# A nanobody against a Parcubacteria plasmid stabilization protein

The target is a plasmid stabilization protein from the Parcubacteria group.

Target sequence: MYTILQTSSARRQYKKLPRDVAENVAKLFTGEFAEDPFSSTLDIVKLKVPISGYRIRAGDYRILYTVEKKQITVYSIKHRKDAYRR

Starting nanobody, numbered sequentially along the chain: QVQLVESGGGSVQAGGSLRLSCAASGSTLSTYNTGWFRQAPGKEREGVAALFRDFGPPYYANSVKGRFTVSLDNAKNTVYLQMNSLKPEDTALYYCAATKRFIIYGVPAELFDYWGQGTQVTVSA

Computed backbone of the complex, before any changes:
Amino acid sequence: MYTILQTSSARRQYKKLPRDVAENVAKLFTGEFAEDPFSSTLDIVKLKVPISGYRIRAGDYRILYTVEKKQITVYSIKHRKDAYRR
Amino acid sequence: QVQLVESGGGSVQAGGSLRLSCAASGSTLSTYNTGWFRQAPGKEREGVAALFRDFGPPYYANSVKGRFTVSLDNAKNTVYLQMNSLKPEDTALYYCAATKRFIIYGVPAELFDYWGQGTQVTVSA
Repeated sequence: MYTILQTSSARRQYKKLPRDVAENVAKLFTGEFAEDPFSSTLDIVKLKVPISGYRIRAGDYRILYTVEKKQITVYSIKHRKDAYRR
Repeated sequence: QVQLVESGGGSVQAGGSLRLSCAASGSTLSTYNTGWFRQAPGKEREGVAALFRDFGPPYYANSVKGRFTVSLDNAKNTVYLQMNSLKPEDTALYYCAATKRFIIYGVPAELFDYWGQGTQVTVSA
């Protein structure tokens, strides 16, 4: 089971989500994703940058994270139109 | 700096209940992630339950799901662990812990900065 951390910016982004989106993201974090953040049953893409960076889709939102050892660090939660800015 | 003091431990027969308390001073607990850990003799410390200050559900170890409930009383600045249907396997020294780290899910002891002294729970057959 992986520990899931977030950056302060990702925490702020999470708090701004519509309620239904926030609930779905919470279910994602407490389900299969926590057991396997590389699962082929999830819509996950390996990113070129940063090293150990990944993206998982949650509806119209994109969640960007890194994985090191047994820790997942979520650093961005944005609507797909904004996901790769900054 | 938060200081944590556990209480409510004791001896109980299997099937019984206990409620542990973790009273905090020096800081407001609602601004922390809080967790309950336990350590049985000869075993590694394990995370049992946690409350996350961000809007996720509480964490429970599989061995305690449905039997244990963690809660926070902001007015008393105290986190509780209600333990029902206790089993001899629940016998351990129970610790309350807290951290400002931004944890969404999981209870890795190494990420918790502040610890209480522990309270013993003994469950007899």

All structures and outcomes here are computed by a prediction model rather than measured, and real binding may differ.

## CDR2 and the target's helices

Had the binder carried D54F+F55Y, would it be predicted to hold the target more firmly? In the starting design, our reference, CDR2 residue D54 forms a salt bridge with the target's R11 and a hydrogen bond with its Q6, while F55 rests against its Y14.

No, less firmly, and the model cannot place the mutant with confidence. Phenylalanine has no charge to offer R11, a plausible cost, though the two mutations cannot be judged separately.

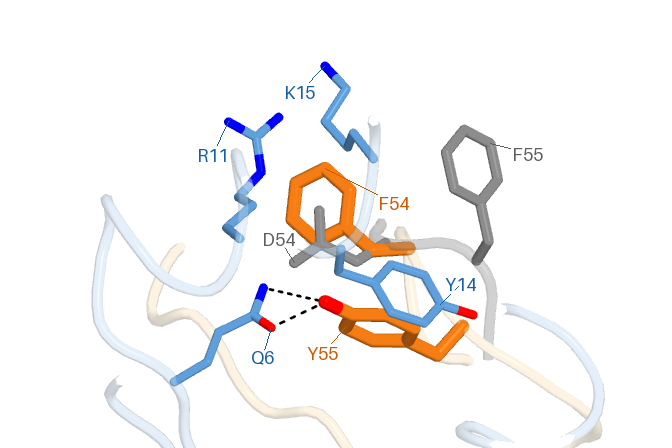
Binder mutations D54F+F55Y near target Q6, R11, Y14 and K15, with old side chains in gray, new ones in orange and target residues in blue. Here and below, any dashes link polar atoms that lie close in one sampled model; the text counts only contacts that most of the models share.

True or false: F55I+R101Y+I104N+L111N strengthens predicted binding? F55 touches the target's Y14. In CDR3, R101 has no steady contact, L111 leans on the target's L5, and I104 pairs its backbone with the target's I4 while nestling among I4, L5, Q6, F29 and V74.

False; predicted binding gets weaker, with no reliable pose. Polar asparagine is probably a poor match for the largely hydrophobic patch around position 104.

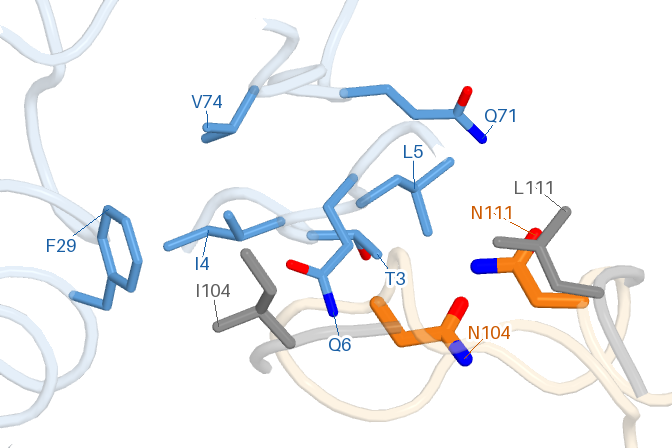
I104N+L111N, laid onto the reference pose, near target T3, I4, L5, Q6, F29, Q71 and V74.

How would you describe the predicted impact of F55Y+Y105N? F55 meets the target's Y14, while Y105 bonds through its backbone to the target's I4 and lies against I4 and T30.

Negative, most likely. The mutant's position on the target is uncertain, so there are no contacts to explain the loss or to assign it to either mutation.

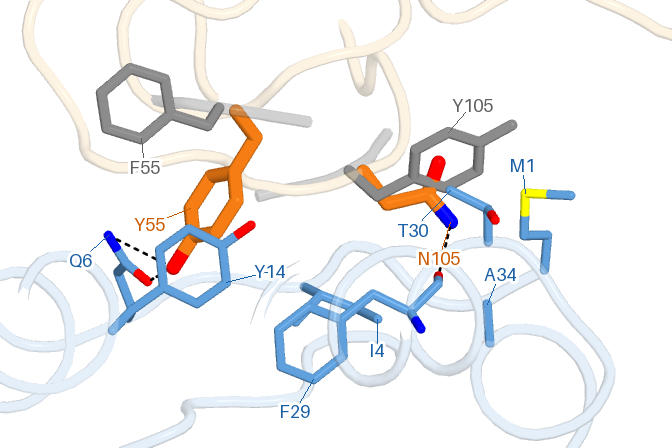
F55Y+Y105N near target M1, I4, Q6, Y14, F29, T30 and A34.

## CDR3 and the target's first strand

Is predicted binding gained or reduced with F102L+G106T? F102 makes a backbone hydrogen bond with the target's Q6 and covers Q6, T7, S8 and R11. G106 only grazes the target's T3.

Neither; it is about unchanged, and the reference stays. L102 preserves the same contacts, suggesting that an aromatic ring is not essential there. T106 reaches the target's M1 and hydrogen-bonds to its T3, and D54 now touches its K15, but these additions bring no clear benefit.

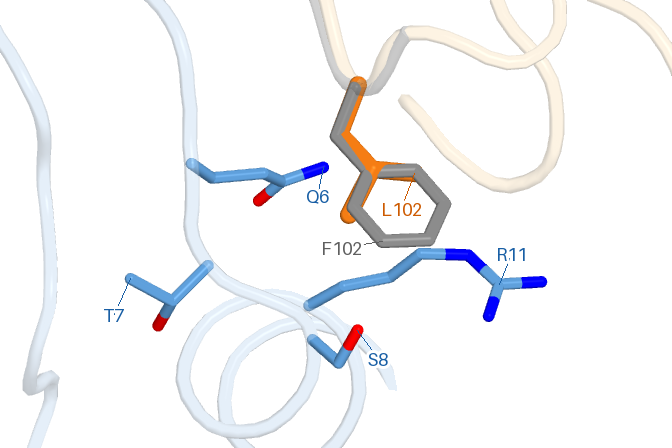
F102L near target Q6, T7, S8 and R11.

True or false: R53E+F55D is predicted to make a weaker binder? CDR2 residue R53 sits close to the target's R11, positive beside positive, and F55 touches its Y14.

True, it is predicted to become weaker, and no dependable pose emerges. Reversing the charge at 53 might seem helpful, but the mutant also trades a ring for a carboxylate and lines up three acidic residues. Either could outweigh any relief from repulsion.

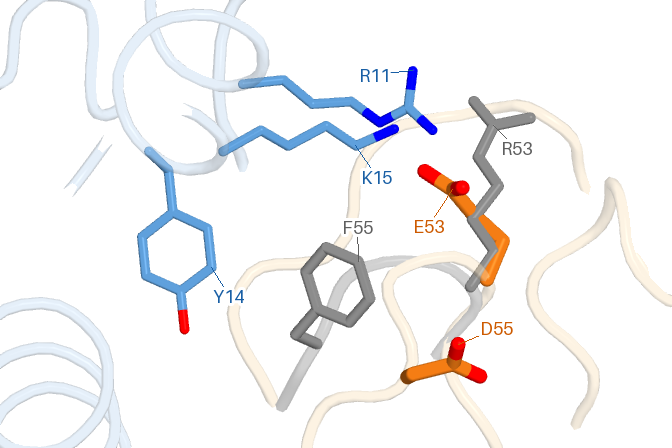
R53E+F55D, laid onto the reference pose, near target R11, Y14 and K15.

How does D54S+F55Y+I104L+L111F stack up against the reference on predicted binding? On the target, D54 engages Q6 and R11, F55 meets Y14, I104 fills the patch by I4 and F29, and L111 touches L5.

Behind it, without a trustworthy pose. Serine gives up the salt bridge and leucine branches differently from isoleucine. Either might matter, but four simultaneous mutations leave the cause open.

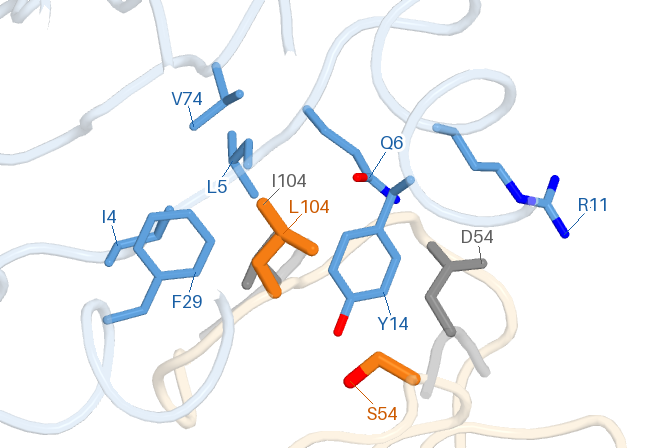
D54S+I104L near target I4, L5, Q6, R11, Y14, F29 and V74.

With I104T+L111D, would the binder be expected to hold on more firmly? Both original side chains touch the target's L5, and I104 also reaches its I4, Q6, F29 and V74.

No, less firmly, and the model is unsure where the mutant sits. Threonine keeps a branched shape but adds a hydroxyl, while aspartate brings a charge. As with the earlier asparagines, making both positions polar probably sacrifices hydrophobic contact.

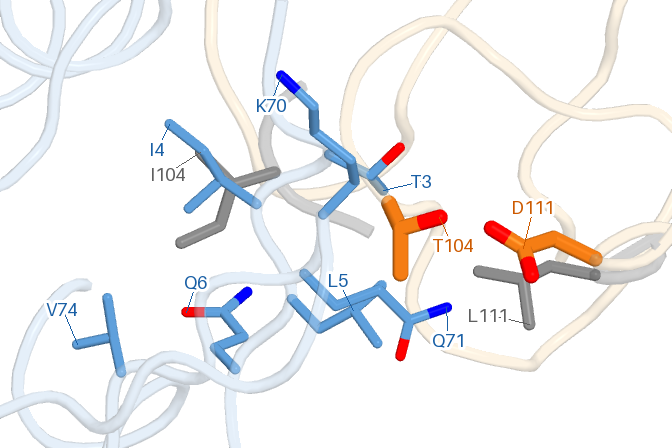
I104T+L111D, laid onto the reference pose, near target T3, I4, L5, Q6, K70, Q71 and V74.

True or false: T34V+F102N+I104V+Y105N strengthens predicted binding? T34, in CDR1, has no steady target contact. F102, I104 and Y105 pair their backbones with the target's strand at Q6 and I4, spreading their side chains toward its R11, F29 and T30, respectively.

True, predicted binding improves greatly, and this mutant becomes the reference with all four mutations. The backbone pairing survives. N102 adds a hydrogen bond to the backbone of the target's Q6, and N105 adds one to the backbone of its F29. V104 still touches the target's I4, Q6 and F29, while V34 makes no steady contact.

Compact side chains that satisfy backbone groups may suit this edge, though no mutation can be credited alone. Y105N also appeared in a losing mutant, so its company seems to matter.

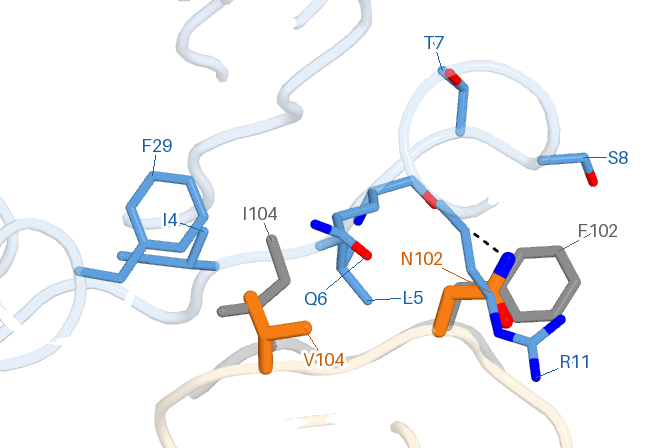
F102N+I104V near target I4, L5, Q6, T7, S8, R11 and F29.

## Both loops around the target's R11 and F29

What is the predicted impact of R53F+F55M+N105I+L111V? R53 lies near the target's R11, and F55 now touches its Y14, A26 and F29. N105 bonds to the backbone of the target's I4 and F29, and L111 rests on its L5.

Strongly negative, most likely, and the pose is uncertain. Isoleucine cannot make asparagine's side-chain hydrogen bond, and methionine lacks a ring to set among the target's aromatics. Both are possible causes.

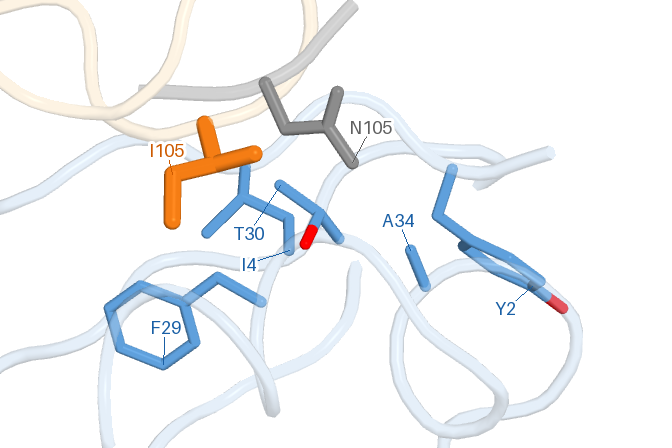
N105I, laid onto the reference pose, near target Y2, I4, F29, T30 and A34.

Is predicted binding gained or reduced with D54F+E110Y? In this reference, D54 forms salt bridges with the target's R11 and K15, whereas E110 in CDR3 has no steady partner.

Reduced, by a lot, and the model finds no convincing placement. Since only D54 was steadily touching the target, losing its charge is the likelier cause, although E110Y could affect the loop's shape.

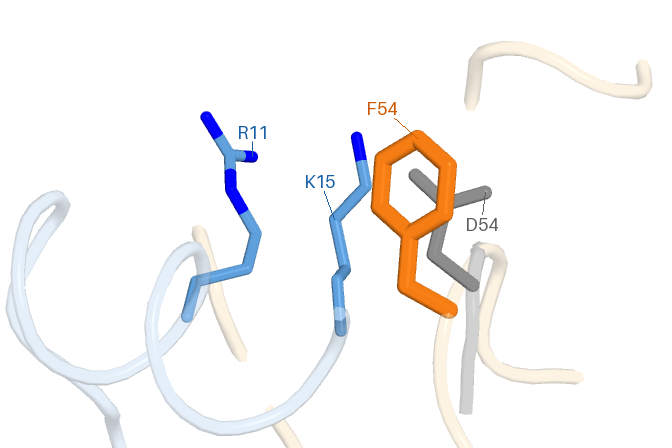
D54F near target R11 and K15.

True or false: D54N+N105Y weakens predicted binding? D54 pairs with the target's R11 and K15, and N105 hydrogen-bonds to the backbone of its I4 and F29.

True, it is predicted to become much weaker. N54, similar in size but neutral, merely brushes the target's R11, Y14 and K15. Y105 keeps the I4 backbone pairing and touches the target's M1, I4, T30 and A34, but the bond to F29 is gone. Broader surface contact apparently does not make up for the lost polar interactions.

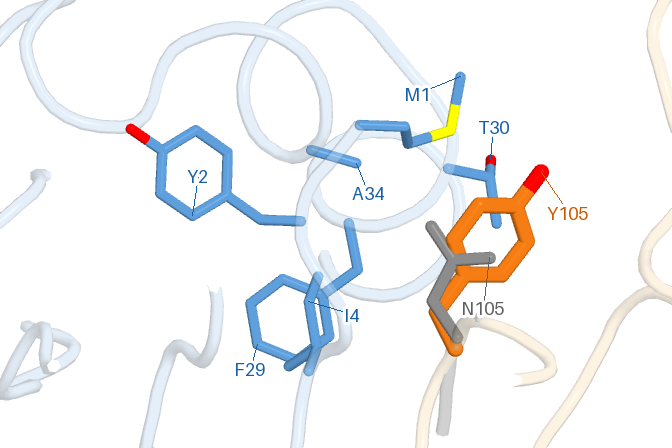
N105Y near target M1, Y2, I4, F29, T30 and A34.

How does F55Y+P58T compare with the reference on predicted binding? F55 lies against the target's Y14, A26 and F29, while P58, also in CDR2, has no steady contact.

Ahead of it, and both mutations enter the new reference. Y55 keeps the ring's contacts and adds a hydrogen bond to the target's Q6, and T58 touches its T30. Nearby, the binder's Y59 reaches the target's M1, and D54 settles against its R11 and Y14 while losing the K15 salt bridge.

Tyrosine plausibly suits a hydrophobic site with a polar rim. Yet F55Y also featured in three losing mutants, so any benefit may depend on the surrounding residues.

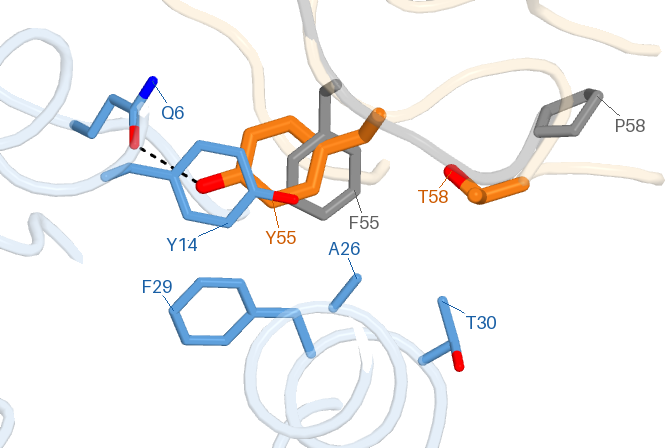
F55Y+P58T near target Q6, Y14, A26, F29 and T30.

Had the binder carried R53L+D54V, would its predicted grip be firmer? R53 touches the target's R11 despite their like charges, and D54 forms a salt bridge with R11 and touches the target's Y14.

No, far less firm, with no well-defined pose. Leucine removes the like-charge pairing, but valine removes the opposite-charge one, which is probably worth more.

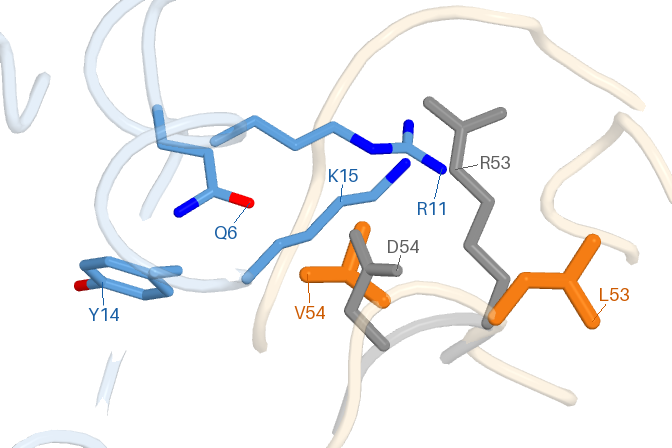
R53L+D54V near target Q6, R11, Y14 and K15.

True or false: Y55F+N102F+N105G+V107A strengthens predicted binding? Y55 hydrogen-bonds to the target's Q6, N102 to the backbone of Q6, and N105 to the backbone of its F29. V107 in CDR3 has no steady contact.

False; predicted binding gets much weaker and the placement is doubtful. None of the new side chains can form those hydrogen bonds, and glycine may also loosen the loop.

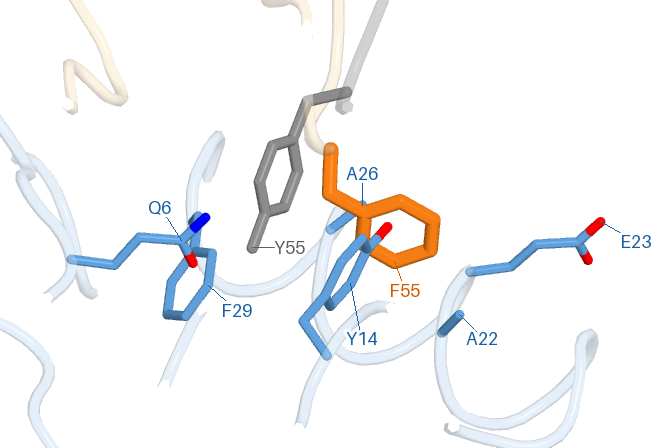
Y55F, laid onto the reference pose, near target Q6, Y14, A22, E23, A26 and F29.

## The flanks of the interface

How would you describe the predicted impact of Y55M+T58L+N102R+L111H? On the target, Y55 sits among Q6, Y14, A26 and F29, T58 touches T30, N102 bonds to Q6, and L111 only skims T3 and L5.

Very negative, most likely, with no pose to rely on. Arginine at 102 would bring another positive charge near the target's R11, and methionine gives up both ring and hydroxyl. Their separate costs are unknown.

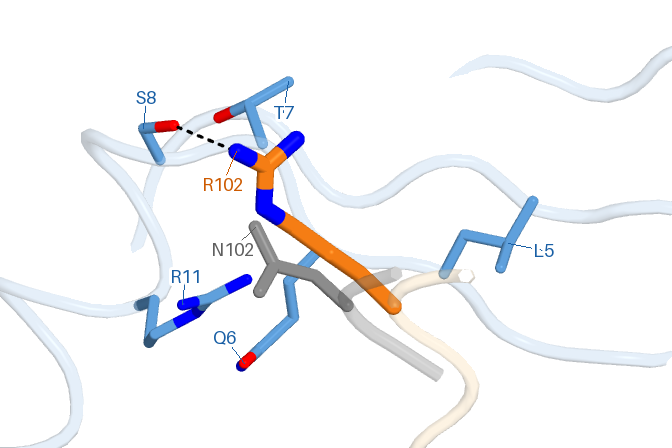
N102R near target L5, Q6, T7, S8 and R11.

Is predicted binding gained or reduced with T58N+N102H+G106L+L111Y? T58 touches the target's T30, and N102 bonds to its Q6 backbone. G106 grazes the target's M1 and T3, and L111 its T3 and L5.

Sharply reduced, despite new contacts. L106 rests on the target's M1 and T3, Y111 hydrogen-bonds to its Q71, and H102 reaches its R11. However, H102 lacks asparagine's extra bond to Q6, N58 loses T30, and D54's salt bridge moves from the target's R11 to K15. Gains at the edge may not repay changes at the center, though the contacts do not fully explain so large a drop.

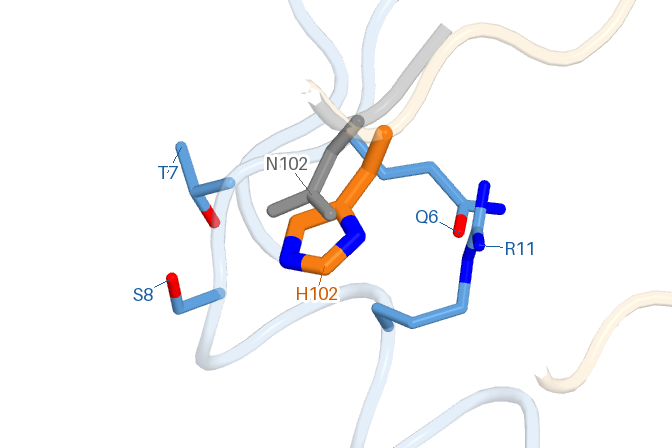
N102H near target Q6, T7, S8 and R11.

True or false: D54N+N105K makes for a weaker predicted binder? D54 holds the salt bridge to the target's R11, and N105 bonds to the backbone of its I4 and F29.

True, it is predicted to be far weaker, and the model cannot settle on a pose. The mutant becomes more positive against an already basic target, and long, flexible lysine may be a poor substitute for asparagine's short amide.

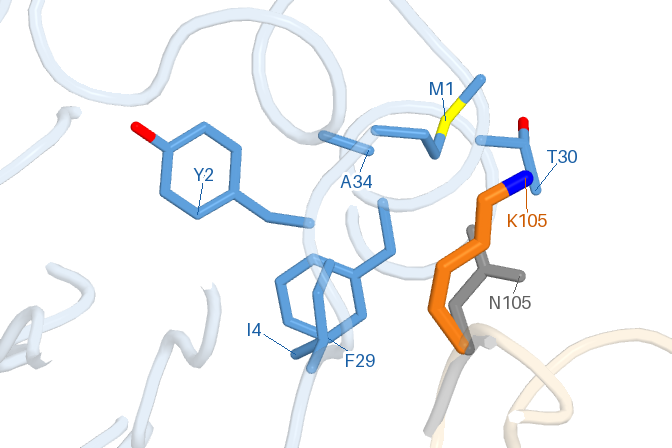
N105K near target M1, Y2, I4, F29, T30 and A34.

Where does D54N+Y55Q stand against the reference on predicted binding? D54 meets the target's R11 and Y14, and Y55 bonds to its Q6 while touching Y14, A26 and F29.

Far behind it, with an uncertain pose. Both amides can form hydrogen bonds, but that seems insufficient in place of a negative charge and an aromatic ring.

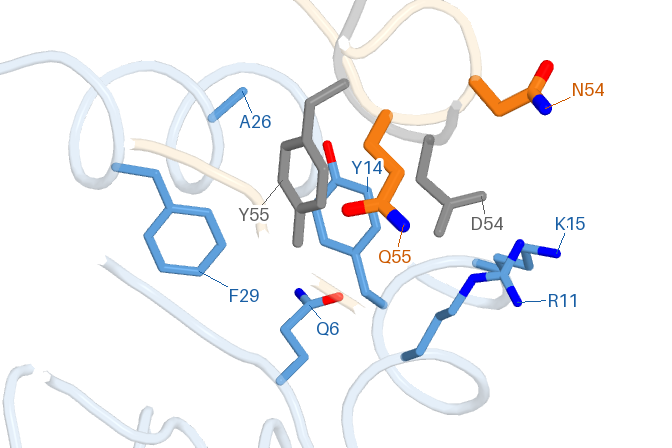
D54N+Y55Q near target Q6, R11, Y14, K15, A26 and F29.

With P57L+P108T, would the binder be expected to hold the target more firmly? P57 in CDR2 has no steady contact in this reference, and P108 in CDR3 rests against the target's T3.

Yes, more firmly, and both mutations are kept. L57 lies against the target's A26 and T30, while T58 lets go of T30. T108 forms a hydrogen bond with the target's T3. Leucine plausibly suits the small side chains on that helix, and threonine offers a hydroxyl that proline lacks, but their contributions cannot be separated.

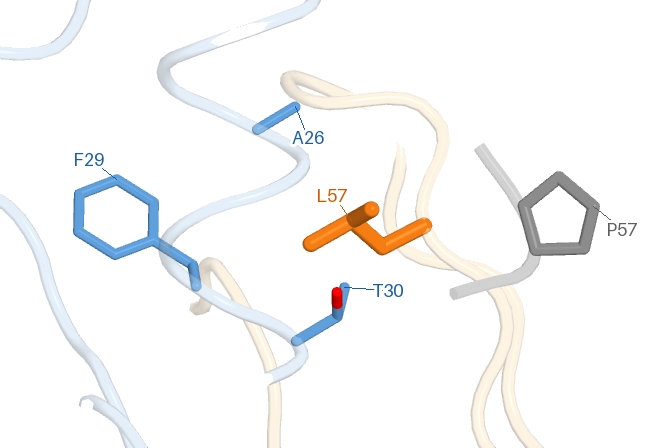
P57L near target A26, F29 and T30.

## What this target wants

The best design overall carries T34V+F55Y+P57L+P58T+F102N+I104V+Y105N+P108T. It is predicted to bind far better than the start, with a confidently modelled interface.

Final sequence: QVQLVESGGGSVQAGGSLRLSCAASGSTLSTYNVGWFRQAPGKEREGVAALFRDYGLTYYANSVKGRFTVSLDNAKNTVYLQMNSLKPEDTALYYCAATKRNIVNGVTAELFDYWGQGTQVTVSA

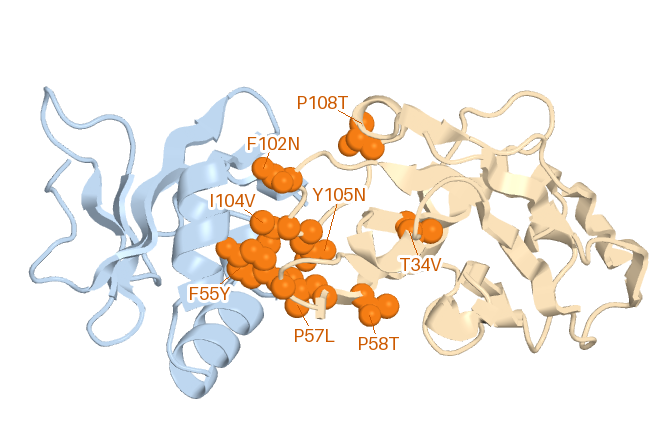
The final complex, with the target in pale blue, the binder in pale orange and side chains that differ from the start as orange spheres.

In CDR3, the predictions favor backbone pairing between binder positions 102, 104 and 105 and the target's strand at I4 and Q6. They favor compact asparagines at 102 and 105, a small hydrophobic residue at 104 facing the target's F29, I103 against its L5, and a hydroxyl at 108 for its T3.

In CDR2, they favor a negative charge at 54 for the target's R11, tyrosine at 55 between its Q6, Y14 and F29, and leucine at 57 against its A26 and T30. Every mutant that replaces D54, or puts a nonaromatic residue at 55, is predicted to bind worse.

Because the mutations always come in groups, these preferences are inferences. With that caution, the predictions argue against neutralizing D54, removing the ring at 55, making 104 and 111 polar together, putting positive charges at 102 or 105, or trading central hydrogen bonds for more contact at the edges.